The target is the preprotein translocase subunit SecB from Bacillota.

Target sequence: MKEAKVTIGATNIKTFKYENSFAAKQGDPLKMAVKTQMAVRLNPEAPTTAMVLVKFETSDEEKKIMAMELETVTPVSVSTFVDNLDDVIKKKYFPQIMMAVNEKIRIASTVVGLNIQTPPVTFMYTEDAE

Starting nanobody, numbered sequentially along the chain: QVQLQESGGGLVQAGGSLRLSCTYSGQTSDIYAMGWFRQAPGKERETVATIELYDGSTQYADAVKGRFTISRDNAKDTVYLEMNSLKPEDTAVYYCASSSSSRSGRRYDNWGQGTQVTVSS

In silico complex, binder last:
């Protein structure tokens, strides 16, 4: 069994954008669209490190009234080289990272006066880490 | 699972243009990259262009650089291949594919059924 110690660093906001025209009609609730995208960036010059990027976007469906975008960065390091580190992070550590990301989303939403319900954290079935 | 649907293929004269579309649905949070691939009869399938969904980074085969553009509409969950200055050697079945891997040399694990592009001289 190979043993690599994985360290998940602090999640920080990289980008926060918010625009609101306040043009929504009184009594007509906005229908909101939500998108989340993620990436794991490996560094060939530092192969024991990675950055997990998560971009959260929400807006009215036509993007005419309100939009918010939040991008976070979470550094990850490992004690020794791990083949396919991006897949290991995705399969085993992404739920932990998303808990921190969802906290940032909730805080940002409160600042701008939005009540965004984040999705529940889903734990993936894990395989042994390499 | 991810479902992919291509459209926009057809017959075009050399020097002409086509735009292919690929709409993706299902478990789209698992998609890290999309790509267009092509296969002429009796040839191996080859990469045409790829795009990372997070930041829009693109890669192109040398044979299509400067003529083809891959792009994405995030709101519509659609990836496009704009093909300009088409040549008869571009004739092939074009496939859209998605990848759940974030690494270079990534495996593409979901595929559309393909759309025929024919470039006449």
């Amino acid at each position: 069994m190979k043993e690599a110690k994985v360290t998940i660093g602090a999640t920080n906001i990289k980008t926060f954008k918010y625009e609101n025209s306040f043009a929504a009609k009184q009594g007509d609730p906005l229908k909101m669209a939500v998108k989340t995208q993620m990436a794991v960036r490996l560094n060939p010059e530092a192969p024991t490190t990675a950055m997990v990027l998560v971009k959260f976007e929400t807006s009215d469906e036509e993007k005419k009234i309100m939009a918010m975008e939040l991008e976070t960065v979470t550094p990850v390091s490992v004690s020794t080289f791990v083949d396919n580190l991006d897949d290991v992070i995705k399969k085993k550590y992404f739920p932990q990272i998303m808990m921190a990301v969802n906290e940032k989303i909730r805080i940002a939403s409160t600042v701008v006066g939005l009540n965004i319900q984040t999705p529940p954290v889903t734990f993936m079935y894990t395989e042994d880490a390499e | 699972q991810v479902q992919l649907q291509e459209s926009g293929g057809g017959l075009v004269q050399a020097g002409g243009s086509l735009r292919l579309s690929c709409t993706y649905s299902g478990q789209t949070s698992d998609i890290y990259a999309m790509g267009w691939f092509r296969q002429a009869p009796g040839k191996e399938r080859e990469t045409v262009a790829t795009i990372e969904l997070y930041d829009g980074s693109t890669q192109y085969a040398d044979a299509v650089k400067g003529r083809f553009t891959i792009s994405r509409d995030n709101a519509k969950d659609t990836v496009y291949l704009e093909m300009n200055s088409l040549k008869p050697e571009d004739t092939a079945v074009y496939y859209c594919a998605s990848s759940s891997s974030s690494r270079s040399g990534r495996r593409y694990d979901n595929w559309g059924q393909g759309t025929q592009v024919t470039v006449s001289s």

All structures and outcomes here come from computation, and none has been measured in an experiment.

The first trial puts isoleucine in place of Ser29 in the binder's CDR1 and glycine in place of Ser102 in CDR3. Neither serine has assignable contacts, since the starting nanobody cannot be placed reliably. The variant ranks better and becomes the current lead. Ile29 packs against SecB's Thr36 and Phe94, and the Gly102 backbone hydrogen-bonds to SecB's Asp87. A hydrophobic anchor and a more pliable loop may both help.

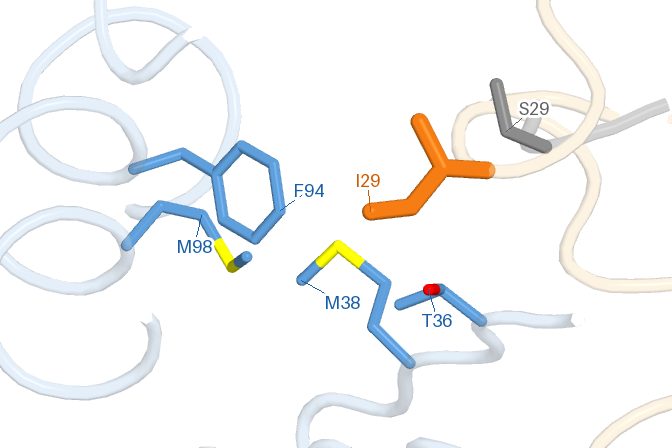
Isoleucine (orange) in place of Ser29 (gray), with SecB's Thr36, Met38, Phe94 and Met98 in blue. Throughout, dashed lines are the polar contacts of just the one model drawn; some don't hold up in repeat predictions, and the text doesn't count them.

Next come tyrosine in place of Leu53 and leucine in place of Asp55, both in CDR2, with threonine in place of Ser101 in CDR3. Asp55 forms a salt bridge with SecB's Arg41, while Leu53 and Ser101 graze its Gln37 and Asp87, respectively. By the model, this design is far less likely to bind. It has no dependable pose, plausibly because leucine cannot pair with the arginine.

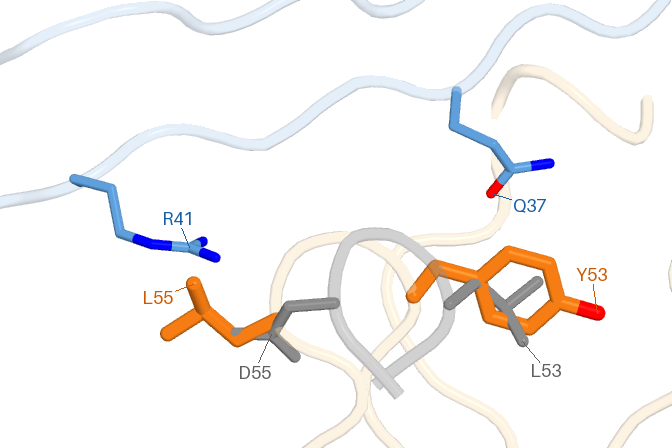
Leucine in place of Asp55 and tyrosine in place of Leu53, overlaid on the earlier pose by SecB's Gln37 and Arg41.

The third trial has threonine in place of Tyr32, isoleucine in place of Leu53 and phenylalanine in place of Tyr54. Tyr32, in CDR1, rests on SecB's Met38 and Lys90. Tyr54 covers target strand residues 37–39 and 53–55 and hydrogen-bonds to SecB's Glu71. The result ranks far worse and cannot be placed with confidence. Threonine may be too small to replace the ring at 32, though the CDR2 changes could contribute.

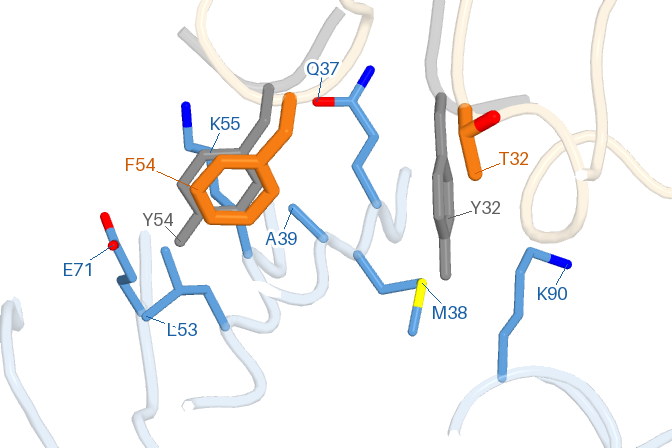
Phenylalanine in place of Tyr54 and threonine in place of Tyr32, with SecB's Met38, Glu71 and Lys90.

Serine in place of Leu53 is then paired with tyrosine in place of Gly102, whose backbone bonds to SecB's Asp87. Binding becomes far less likely, by the model, and no clear pose emerges. A bulky ring probably fits poorly where the loop's backbone approaches the target.

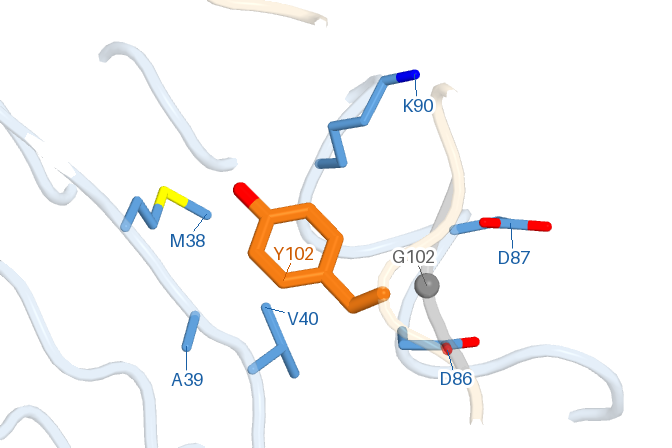
Tyrosine in place of Gly102, near SecB's Val40, Asp86, Asp87 and Lys90.

The fifth trial sets asparagine in place of Asp30, a CDR1 residue that packs and bonds with SecB's Lys90, and arginine in place of Tyr54 on the target's strands. It ranks worse, with its placement uncertain. A positive charge may be unwelcome on this partly nonpolar patch near SecB's Arg41.

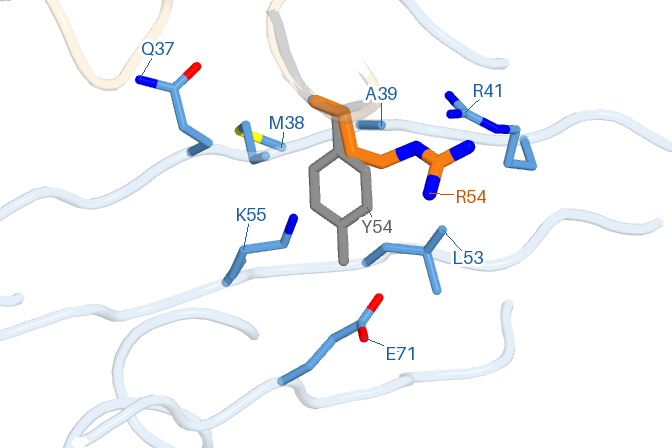
Arginine in place of Tyr54, overlaid on the earlier pose by SecB's Ala39, Arg41, Lys55 and Glu71.

In CDR3, aspartate in place of Ser100 accompanies tyrosine in place of Ser104. Ser100 makes a backbone hydrogen bond to SecB's Lys90, and Ser104 bonds to its Asn84 and Asp86. The pair ranks worse than the current lead. Asp100 keeps the backbone bond, but Tyr104 finds no lasting partner and Gly102 loses its bond, suggesting that the small serine helps seat the loop.

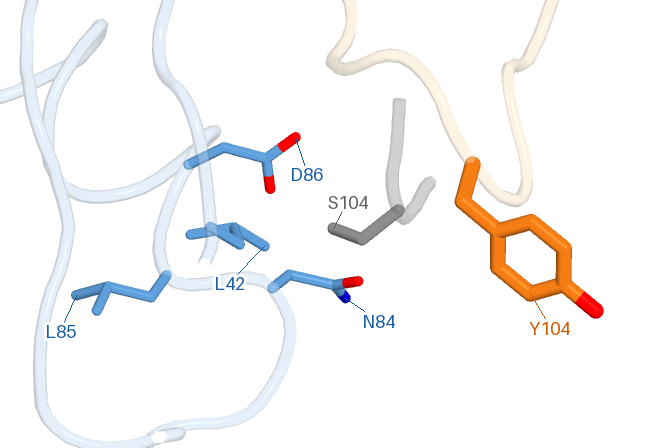
Tyrosine in place of Ser104, with SecB's Leu42, Asn84, Leu85 and Asp86.

The seventh trial puts tryptophan in place of Tyr32, which lies on SecB's Met38 and Lys90, and lysine in place of Asp109, a CDR3 residue without a stable contact. This design is far more likely to bind, by the model, and both substitutions are kept. Trp32 retains the tyrosine's partners and adds SecB's Ala39, Val40 and Phe94, although Ile29 leaves that phenylalanine and Asp30 lets go of the target's Lys90. Lys109 brushes SecB's Glu127 and Asp128. The binder's Arg107 gains salt bridges to the target's Asp87 and Asp128, while nearing its like-charged Lys91. Fuller hydrophobic packing and better charge matching are both plausible causes.

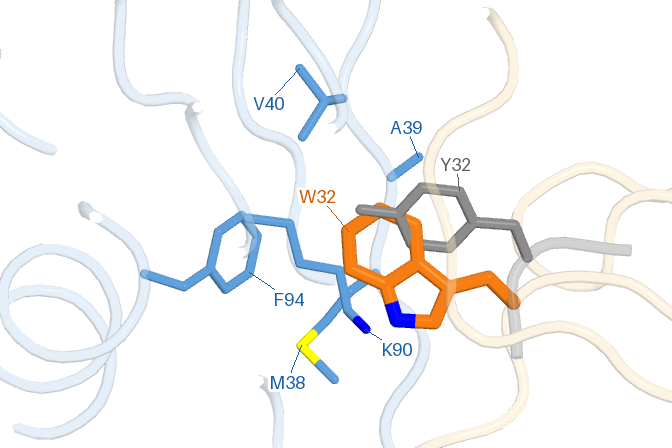
Tryptophan in place of Tyr32, among SecB's Met38, Ala39, Val40, Lys90 and Phe94.

Isoleucine in place of Tyr54 follows, with asparagine in place of both Ser101 and Gly105. The tyrosine spans the target's strands and bonds to its Lys55 and Glu71. Ser101 skims SecB's Asp87 and Lys90, and Gly105 its Asn84. Ranking better, the combination becomes the current lead. Ile54 preserves much of the strand packing, so the tyrosine's hydrogen bonds appear dispensable. Asn101 hydrogen-bonds to SecB's Asp87, while Asn105 makes only glancing contact. The binder's Glu52 now pairs with SecB's Arg41, and its framework Asn74 bonds to SecB's Glu57. A smaller residue at 54 may let these neighbors settle closer, but no substitution is tested alone.

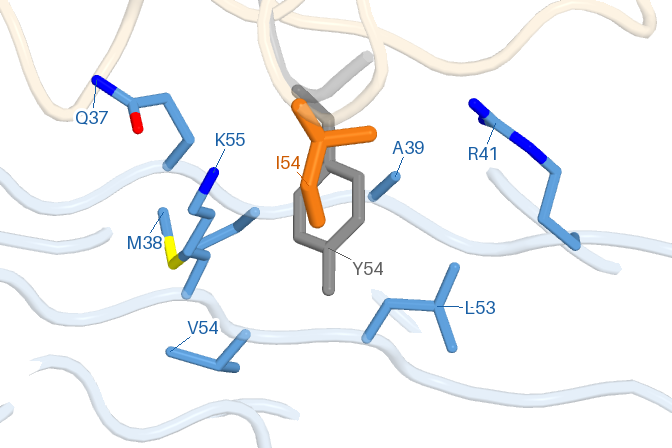
Isoleucine in place of Tyr54, with SecB's Gln37, Met38, Ala39, Leu53 and Val54.

The ninth trial uses aspartate in place of both Glu52 and Asn101, the respective partners of SecB's Arg41 and Asp87. It ranks far worse and yields no trustworthy pose. Asp101 probably repels the target's aspartate, and the shorter acid at 52 may fall short of the arginine.

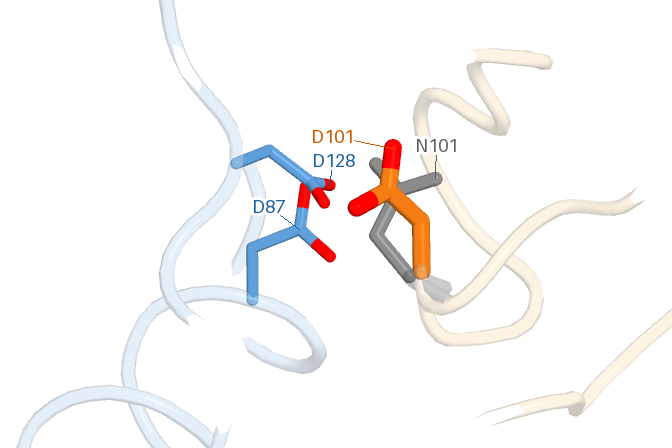
Aspartate in place of Asn101, overlaid on the earlier pose by SecB's Asp87 and Asp128.

Methionine in place of Leu53, which grazes SecB's Gln37, comes with glutamate in place of Lys109, which now rests against SecB's Asp128. The model makes this variant far less likely to bind. Met53 touches as lightly as leucine, but Glu109 has no stable partner, and the bonds from Glu52 and Asn101 disappear despite new CDR1 hydrogen bonds to SecB's Thr36. Repulsion between Glu109 and the acidic target loop is the likeliest explanation.

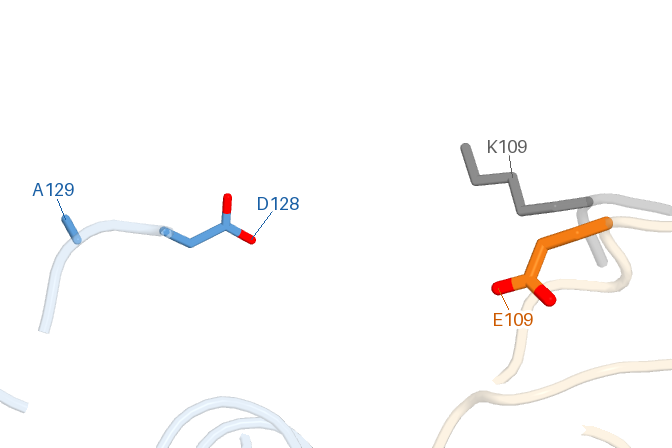
Glutamate in place of Lys109, beside SecB's Asp128 and Ala129.

The eleventh trial has tryptophan in place of Ser100, which bonds to SecB's Lys90, and valine in place of Lys109, next to SecB's Asp128. The design ranks far worse, and its pose is unresolved. Tryptophan may crowd the loop, while valine removes a charge suited to its acidic neighbor.

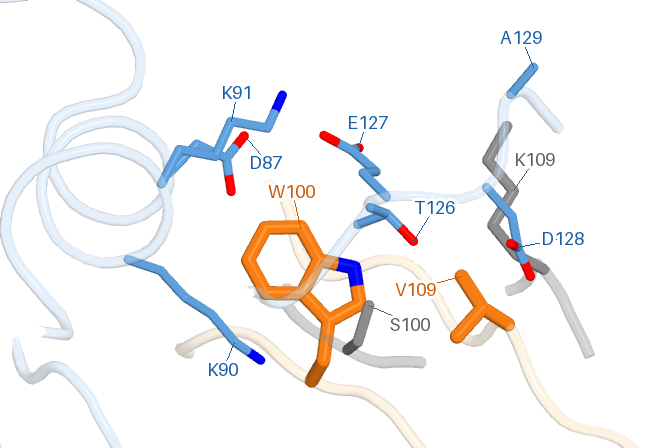
Tryptophan in place of Ser100 and valine in place of Lys109, with SecB's Asp87, Lys90, Glu127 and Asp128.

Serine then goes in place of both Asp30, now just touching SecB's Phe123 and Met124, and Gly102, still bonded to SecB's Asp87. By the model, binding is far less likely, with no reliable placement. Together with the tyrosine result, this suggests that position 102 needs glycine's size or flexibility, although neither trial isolates it.

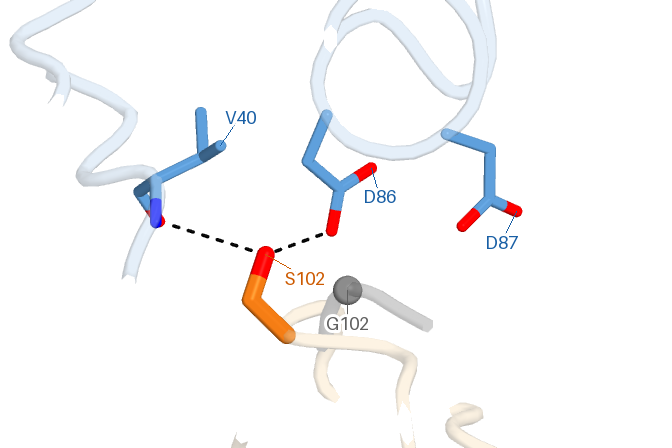
Serine in place of Gly102, near SecB's Val40, Asp86 and Asp87.

The thirteenth trial combines asparagine in place of Asp30, proline in place of Arg103 and valine in place of Ser104. Both CDR3 residues make backbone hydrogen bonds to SecB's Asp86, to which the serine adds a side-chain bond, and Arg103 sits near SecB's like-charged Arg41. This variant ranks far worse and has no convincing pose. Proline lacks an amide hydrogen and valine a hydroxyl, so lost bonds may outweigh any relief from repulsion.

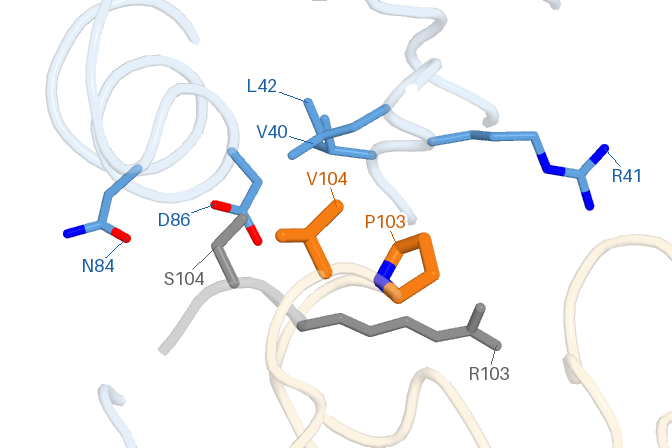
Valine in place of Ser104 and proline in place of Arg103, with SecB's Arg41, Asn84 and Asp86.

Asparagine in place of Ile54, on the target's strands, is joined by phenylalanine in place of Ser104, beside SecB's Asn84 and Asp86. The result is far less likely to bind, by the model. The nanobody adopts a different pose, with Asn54 touching only SecB's Ala39 and Phe104 lying on target residues 33–35 and 57–59. Losing both nonpolar packing and a polar anchor probably undermines the earlier arrangement.

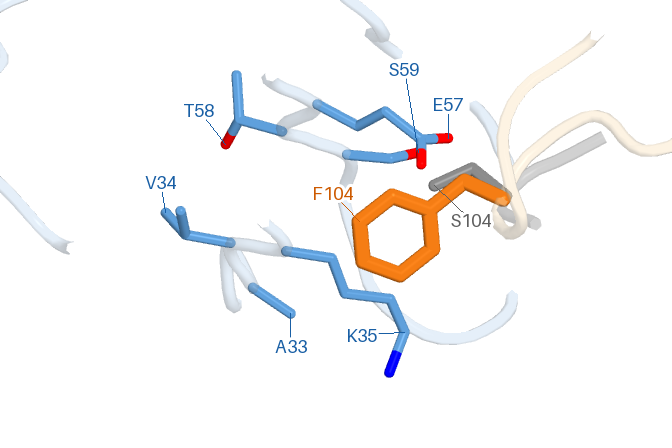
Phenylalanine in place of Ser104, with the earlier binder overlaid on the variant's pose by SecB's Val34, Lys35 and Glu57.

Another trial puts glycine in place of Asp30 and leucine in place of Arg107. In the current lead, Asp30 only brushes SecB's Phe123 and Met124, and Arg107 its Asp87 and Asp128. The variant ranks far worse and cannot be positioned reliably. Such light contacts do not explain so large a drop, though losing positive charge near the target's acids may matter.

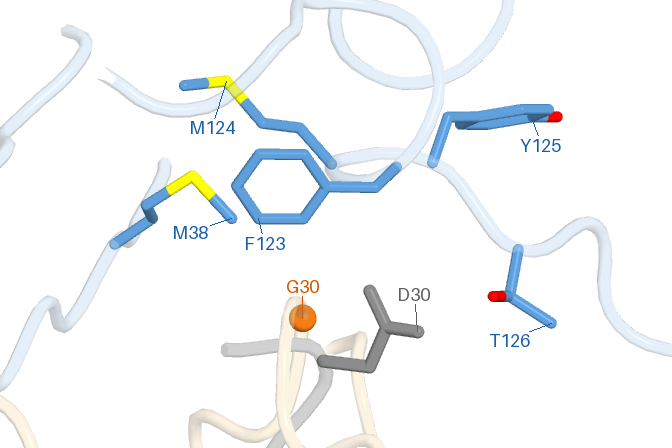
Glycine in place of Asp30, overlaid on the earlier pose by SecB's Met38, Phe123 and Met124.

The best design comes from the eighth trial and ranks far better than the start, with a confidently predicted interface. It carries Ile29, Trp32, Ile54, Asn101, Gly102, Asn105 and Lys109.

Final sequence: QVQLQESGGGLVQAGGSLRLSCTYSGQTIDIWAMGWFRQAPGKERETVATIELIDGSTQYADAVKGRFTISRDNAKDTVYLEMNSLKPEDTAVYYCASSSNGRSNRRYKNWGQGTQVTVSS

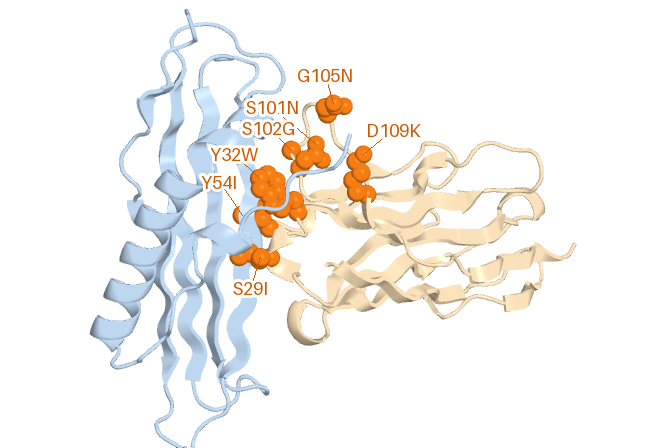
The final complex, with SecB pale blue, the binder pale orange and side chains that differ from the start as orange spheres.

The predictions favor hydrophobic side chains at binder positions 29, 32 and 54, gathered around SecB's Met38, with a large aromatic at 32 reaching the target's Val40 and Phe94. Around this patch they favor complementary charges: Glu52 and Asp55 for SecB's Arg41, framework Asp77 for its Lys35, and Lys109 for its Asp128. In CDR3, compact, uncharged Ser100, Asn101, Gly102 and Ser104 suit hydrogen bonding to the target helix bearing Asp86, Asp87 and Lys90. Although every trial changes several residues together, the predictions argue against bulk at binder positions 100, 102 and 104, acids at 101 and 109, a small residue at 32, strongly polar residues at 54, and removing the charges at 55 and 107.